Biochemist: A methionine sits on a helix of our target, an antibiotic biosynthesis monooxygenase from Alphaproteobacteria, at a site made mostly of helices and a strand. The binder is a nanobody, numbered sequentially rather than by an antibody scheme.

The target sequence is: MTLKIIVMIETKPGQRAACVEALKRLFDRLSVNPDSLNTKVLLGVDDTGVALVEEWNMTPDAFGRFMANDPAYATFEIEAGAMIAARHVLLSAGEPTWQHQG

The starting nanobody is: QVQLVETGGGLVQAGGSLRLSCAASGNISSIMMMGWYRQAPGKQRELVAAIFQGGIAAYADSVQGRFTISRDNAKNAVYLQMNSLTPEDTAVYFCNALYWDRGRYYTLRDYWGQGTQVTVSS

In silico complex, binder last:
Amino acid sequence: MTLKIIVMIETKPGQRAACVEALKRLFDRLSVNPDSLNTKVLLGVDDTGVALVEEWNMTPDAFGRFMANDPAYATFEIEAGAMIAARHVLLSAGEPTWQHQG
Amino acid sequence: QVQLVETGGGLVQAGGSLRLSCAASGNISSIMMMGWYRQAPGKQRELVAAIFQGGIAAYADSVQGRFTISRDNAKNAVYLQMNSLTPEDTAVYFCNALYWDRGRYYTLRDYWGQGTQVTVSS
């Protein structure tokens, strides 16, 4: 089952570049897990926005338990938790409700 | 909803100890991480210690070996034991919970306490 994850992060002023470097380290650590299928890190057009687009071979419940128990996320929070002003995570598991072929 | 109630701050002399407590109300199983941040005057808020639901704990380098975070799952509470305190530990300490909201869309949210003052005198 393919899980889609969209993360929206607003960093504190001046801290976006450091936060992105911490995110790269996080996903380097996670990439050894074969259930991590791909991850994209996108910069917002402003100077504090970061978006993540992730795909995982997990159910939503399995991902929640994985995130709660894997030390890579603890390391990320040490490195970057204080740089983040707001974050939102959306998990989607299922077929697209609508899709355009173009 | 999650509410965080902090206790245990105060004034202590250098070399002394304090124990901070933070209790979370709400759905216990939705809390992925609880921890402590601190902010000294004129400085940015920094992570001090965090403990994940699975029991993994993490510490800032500046407190490693002196501070211990622990979790009481039955009380939905986290504790920070602070030993060998120095004036550099003086700050407002904030309890934080990273909460896994359980709708059809899982949303991860930060919740913050109001903070408790820790003052370490020479």

Structural biologist: That methionine is the target's Met67. Every structure and binding outcome I describe is a computed prediction, not a measurement.

Biochemist: Take Trp100→Leu in CDR3, where the tryptophan rests against the target's Gly64, Val89 and Leu91. Is this candidate a weaker or stronger partner?

Structural biologist: Weaker, the prediction says, so the parent sequence stands. Leucine cannot be placed reliably, but it probably covers less of this nonpolar patch than the broad indole does.

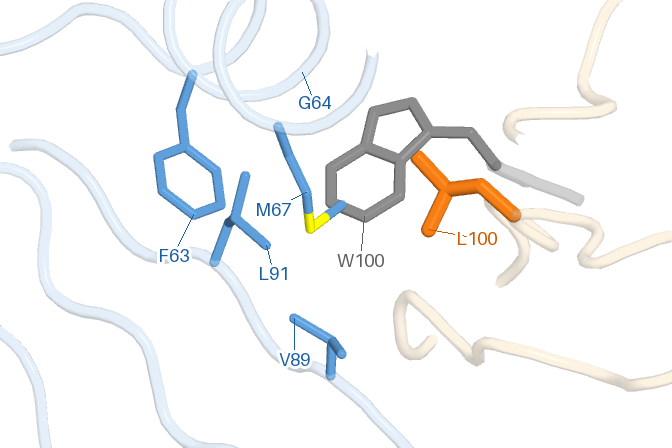
Trp100→Leu near Gly64, Met67, Val89 and Leu91, with the old side chain gray, the new one orange and target residues blue. Only one of the repeated predictions is pictured each time, with dashes for its possible hydrogen bonds; the text goes by what most predictions agree on, which may be fewer bonds.

Biochemist: Phe52 in CDR2 lies against the target's Ala68, Tyr73 and Ala74. How would binding shift with Phe52→Tyr?

Structural biologist: It is expected to stay about level, so phenylalanine remains. Tyrosine keeps those contacts and hydrogen-bonds to the backbone of target Tyr73, which may only repay the cost of taking its hydroxyl out of water.

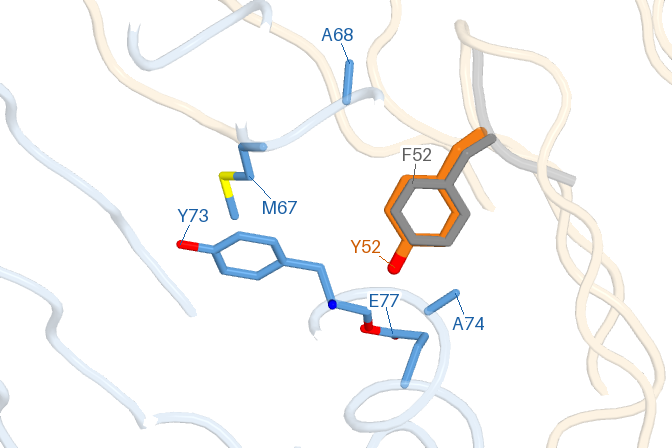
Phe52→Tyr beside the target's Ala68, Tyr73 and Ala74.

Biochemist: Met32 in CDR1 touches the target's Met67 and Ala68. Describe how Met32→Ile binds compared with the parent sequence.

Structural biologist: Its modelled binding is much the same, and it is not adopted. Isoleucine's placement is uncertain, so the contacts offer no explanation.

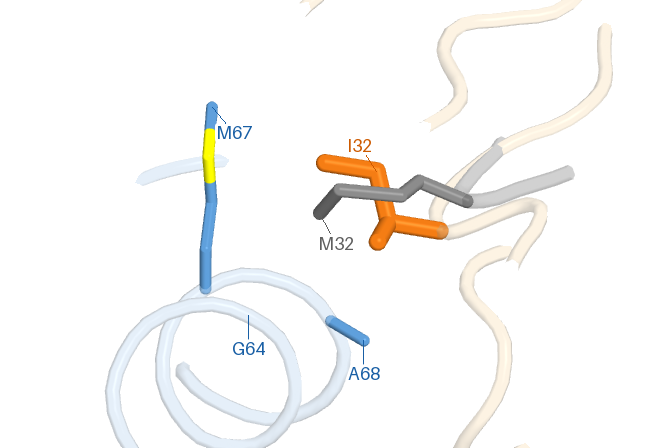
Met32→Ile beside the target's Gly64, Met67 and Ala68.

Biochemist: Phe52→Leu replaces the ring lying on the target's Ala68, Tyr73 and Ala74. Is binding preserved, improved or reduced?

Structural biologist: Predicted binding improves, and this becomes the parent sequence. Leucine keeps the target's Ala68 and Ala74, trading Tyr73 for Asn69 and Asp70. Binder Met33 and Ala58 reach target Ala74, and binder Leu98 reaches target Glu77. Meanwhile, the binder's Tyr37, Gln44 and Ala58 let go of the target's Gly81, Gln15 and Ile78, respectively. A smaller side chain may let the nanobody settle differently against the helices.

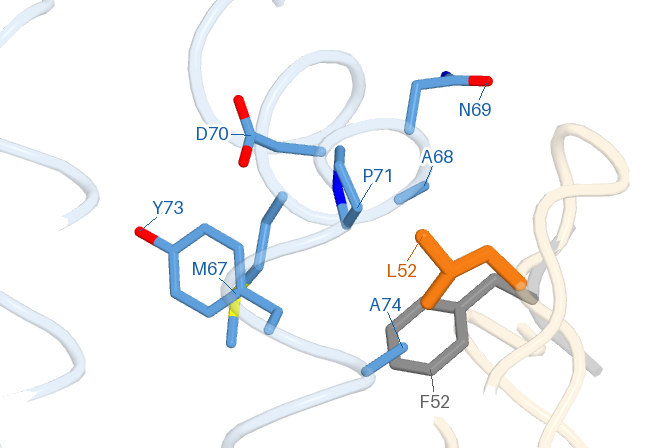
Phe52→Leu among the target's Ala68, Asn69, Asp70 and Ala74.

Biochemist: Gly54 in CDR2 shares a backbone hydrogen bond with the target's Ala68. Does Gly54→Ser make a weaker or stronger partner?

Structural biologist: Weaker, as computed, so glycine stays. Serine has no dependable position in the model. The loop may need a backbone shape that glycine adopts most easily.

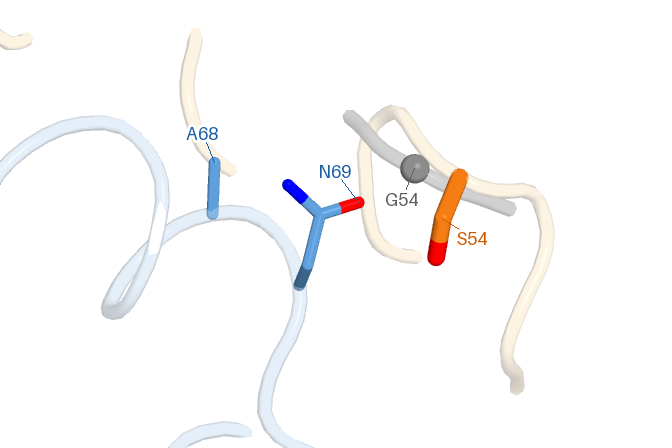
Gly54→Ser beside the target's Ala68 and Asn69.

Biochemist: How would binding shift with Gly54→Tyr, at that same backbone link to target Ala68?

Structural biologist: It is predicted to weaken, and the parent sequence stands. The ring's position is unresolved. Since small serine also loses ground, I suspect the loss of glycine matters beyond any added bulk.

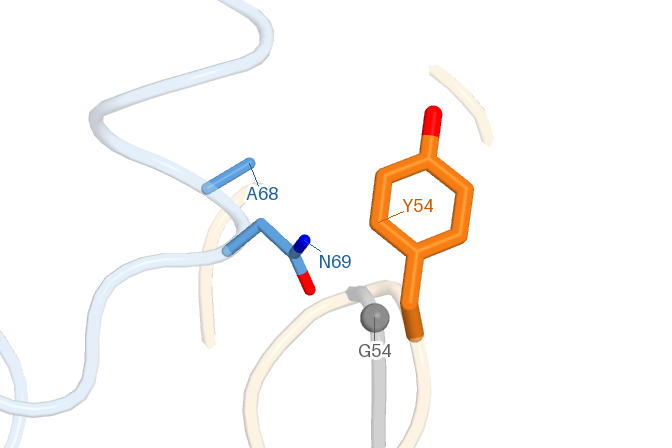
Gly54→Tyr beside the target's Ala68 and Asn69.

Biochemist: Met32→Tyr changes the residue touching the target's Met67 and Ala68. How does this candidate compare?

Structural biologist: It is modelled to bind far more tightly and becomes the parent sequence. Tyrosine lies against target Met67 but leaves Ala68. The binder's Met33, Leu52 and Leu98 lose the target's Ala74, Asp70 and Glu77, respectively. Aromatic rings pair well with methionine's sulfur, which may help, though the contacts alone do not explain so large a gain.

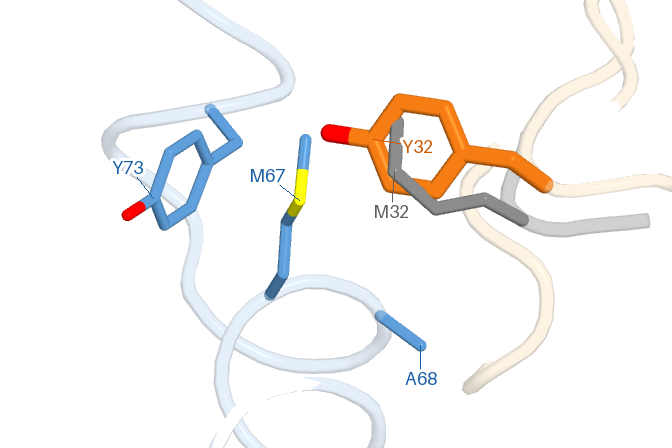
Met32→Tyr beside the target's Met67, Ala68 and Tyr73.

Biochemist: Thr107 in CDR3 hydrogen-bonds to His88 on the target's strand. Is binding preserved, improved or reduced following Thr107→Ser?

Structural biologist: Roughly preserved in the prediction, so threonine stays. Serine makes the same bond, suggesting that threonine's methyl group adds little.

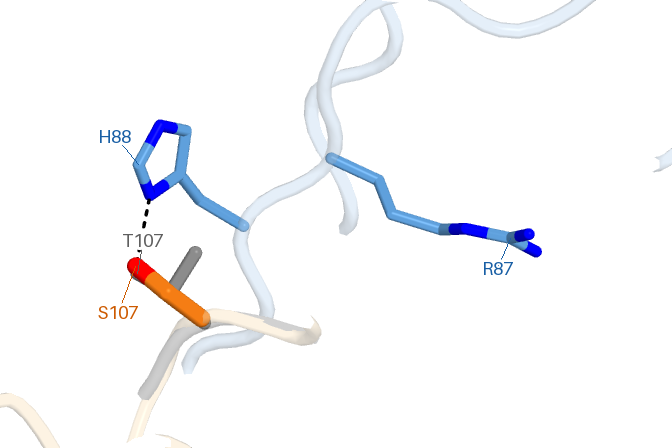
Thr107→Ser beside the target's Arg87 and His88.

Biochemist: Consider Gln53→Ser + Thr107→Glu. The glutamine, in CDR2, grazes target Ala68, and the threonine bonds to target His88. A weaker or stronger partner?

Structural biologist: Stronger, by prediction, and both substitutions enter the parent sequence. Serine still only grazes Ala68, while glutamate rests against His88 without the hydrogen bond. Its negative charge may suit the target's nearby Arg87, but neither substitution can be credited alone.

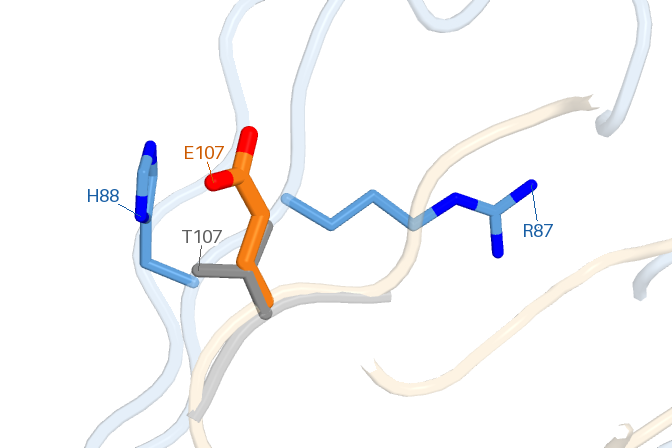
Thr107→Glu beside the target's Arg87 and His88.

Biochemist: In this parent sequence, Leu98 of CDR3 contacts the target's Glu77 and Arg87. How would binding shift with Leu98→Trp?

Structural biologist: It is expected to weaken sharply, so leucine stays. Tryptophan keeps only Arg87. The binder's Tyr106 and Leu108 lose their backbone hydrogen bonds to the target's Val89 and Arg87, and binder Ile56 leaves target Asn69. New contacts with the target's Ala68, His88 and Leu91 do not compensate. The bulky ring probably pries CDR3 out of its pairing with the strand.

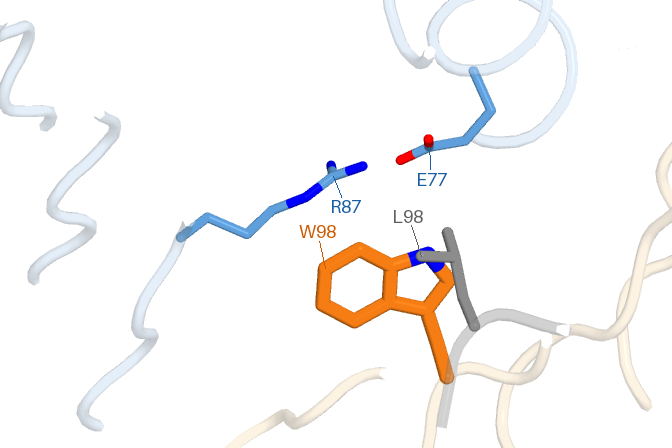
Leu98→Trp beside the target's Glu77 and Arg87.

Biochemist: The binder's Tyr32 now both rests on target Met67 and hydrogen-bonds to its backbone. Describe how Tyr32→Met compares.

Structural biologist: Its computed binding is far weaker, so tyrosine is kept. Methionine still touches Met67 but lacks the hydrogen bond. Binder Leu52 regains target Asp70, while binder Leu108 loses its backbone bond to target Arg87. Tyrosine's ring and hydroxyl likely provide an anchor that neither methionine nor isoleucine can.

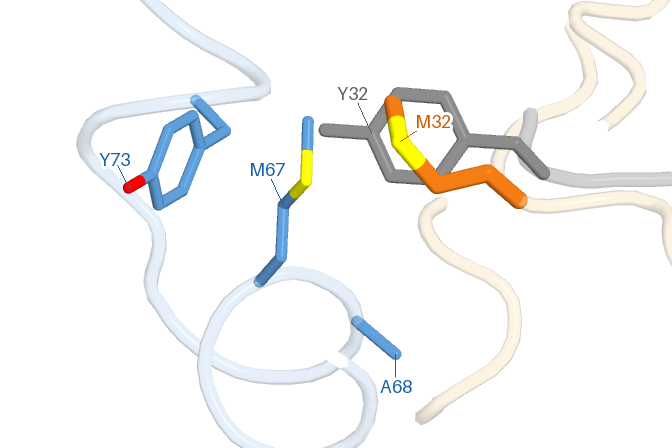
Tyr32→Met beside the target's Met67, Ala68 and Tyr73.

Biochemist: Ser53→Thr + Tyr59→Phe alters CDR2 residues that just brush the target's Ala68 and Ile78, respectively. Is binding preserved, improved or reduced?

Structural biologist: Reduced, as modelled, and neither is carried forward. The new residues brush the same partners, so the contacts reveal neither the cause nor which substitution is responsible.

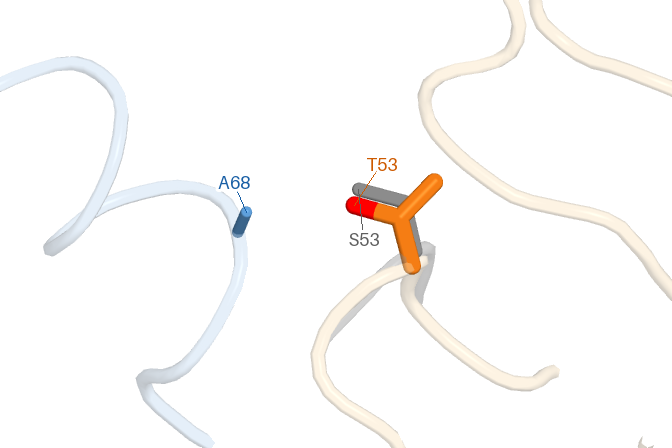
Ser53→Thr beside the target's Ala68.

Biochemist: Gly54→Trp replaces the glycine whose backbone bonds to target Ala68. Is that a weaker or stronger partner?

Structural biologist: Much weaker, according to the prediction, so glycine remains. Tryptophan cannot be positioned with confidence. Its bulk may add crowding to the cost of losing glycine's flexibility.

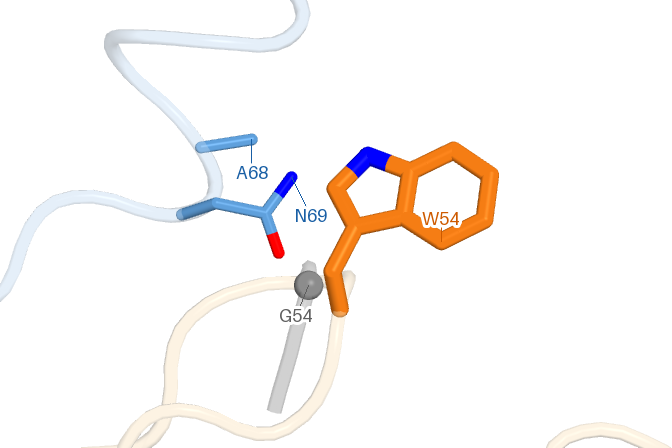
Gly54→Trp beside the target's Ala68 and Asn69.

Biochemist: Tyr99 in CDR3 has no consistent contact with the target. How would binding shift with Tyr99→Arg?

Structural biologist: It is predicted to strengthen, and arginine joins the parent sequence. It has no lasting target contact either, so the gain is unexplained. An effect on loop shape or overall charge is possible.

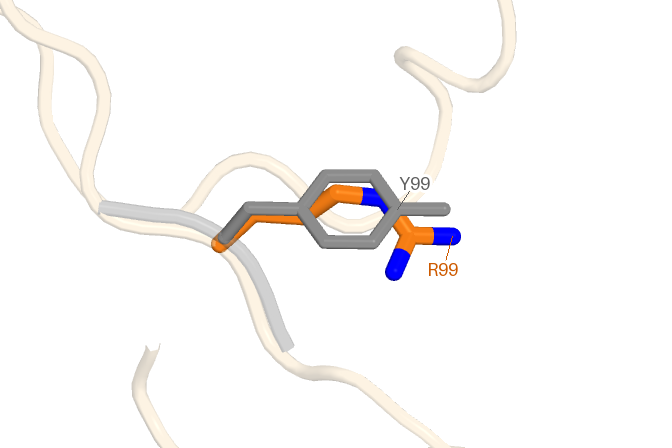
Tyr99→Arg, with no target residue close enough to be drawn.

Biochemist: Ala58 in CDR2 sits against the target's Ala74 and Ile78. How does Ala58→Leu compare with the parent sequence?

Structural biologist: It binds far more weakly in the model, so alanine stays. Leucine merely skims the target's Pro71, Ala74, Thr75 and Ile78. Binder Tyr32 moves its hydrogen bond from the backbone of target Met67 to that of Ala74, binder Met33 swaps target Glu77 for Ala74, and binder Tyr37 loses target Ala82. The larger side chain seems to act as a wedge, displacing the interface.

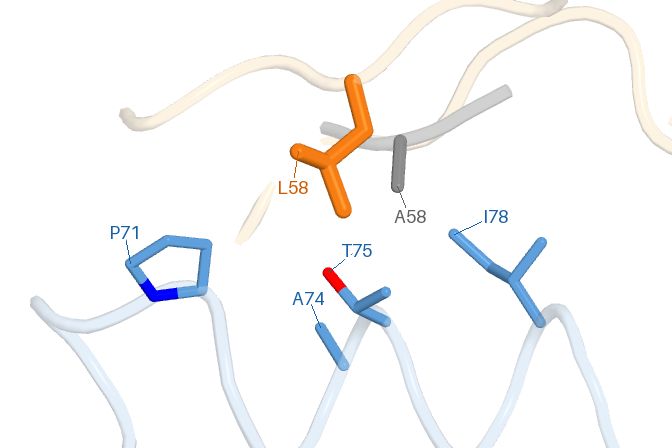
Ala58→Leu beside the target's Pro71, Ala74, Thr75 and Ile78.

Biochemist: The binder's Leu52 currently touches the target's Ala68 and Ala74. Is binding preserved, improved or reduced following Leu52→Phe?

Structural biologist: Predicted binding is reduced, and leucine is retained. Phenylalanine keeps target Ala74 but trades Ala68 for Glu77, while binder Leu98 gains target Arg87. As before, leucine appears to fit between those alanines better than a ring.

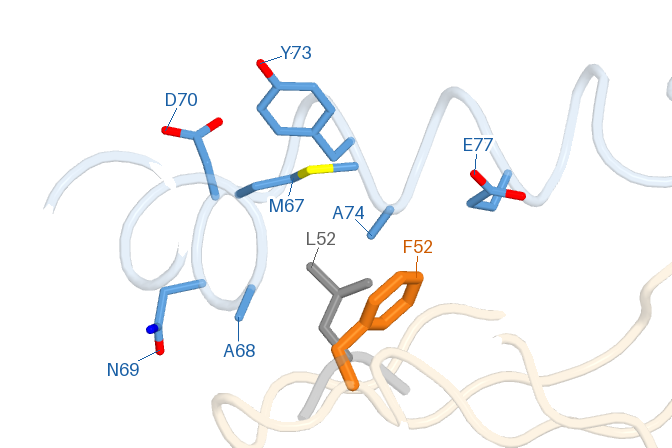
Leu52→Phe beside the target's Ala68, Ala74 and Glu77.

Biochemist: Which design comes out best overall?

Structural biologist: The one carrying Met32→Tyr + Phe52→Leu + Gln53→Ser + Tyr99→Arg + Thr107→Glu. It is predicted to bind far better than the starting nanobody, with a confidently modelled interface.

Its sequence is: QVQLVETGGGLVQAGGSLRLSCAASGNISSIYMMGWYRQAPGKQRELVAAILSGGIAAYADSVQGRFTISRDNAKNAVYLQMNSLTPEDTAVYFCNALRWDRGRYYELRDYWGQGTQVTVSS

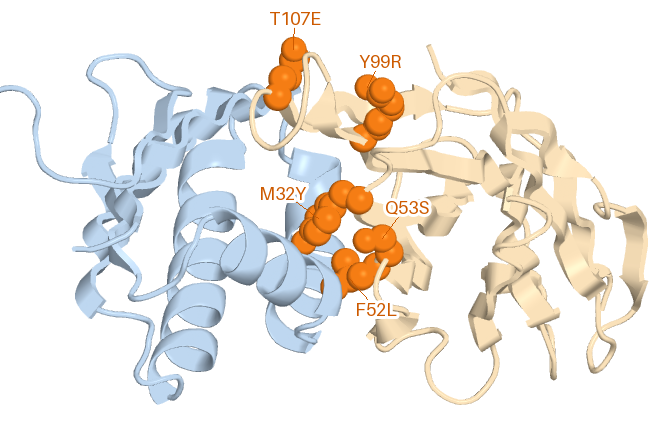
The whole final complex, with the target pale blue, the binder pale orange and side chains that differ from the start as orange spheres.

Biochemist: What does this target want from a binder?

Structural biologist: Around the target's Met67, the predictions favor aromatic binder residues: Tyr32, which also bonds to its backbone, and Trp100, which reaches across to target Val89. Along the helices they favor a close fit from compact ones: Leu52 against the target's Ala68 and Ala74, Ala58 against its Ala74 and Ile78, and Gly54 bonded to the Ala68 backbone. The binder's Met33, Tyr37, Leu47 and Ile56 complete that largely nonpolar face.

At the strand, they favor backbone pairing of the binder's Tyr106 and Leu108 with the target's Val89 and Arg87, while binder Tyr105 covers target Gly64 and Leu91. They also favor binder Ser53 and Glu107 as a pair, and Arg99, for less clear reasons.

They argue against replacing the binder's Gly54, shrinking Trp100 to leucine, or restoring methionine at 32 or phenylalanine at 52. Added bulk at 58 or 98 is especially costly in the predictions, apparently because it disturbs hydrogen bonds elsewhere in the interface.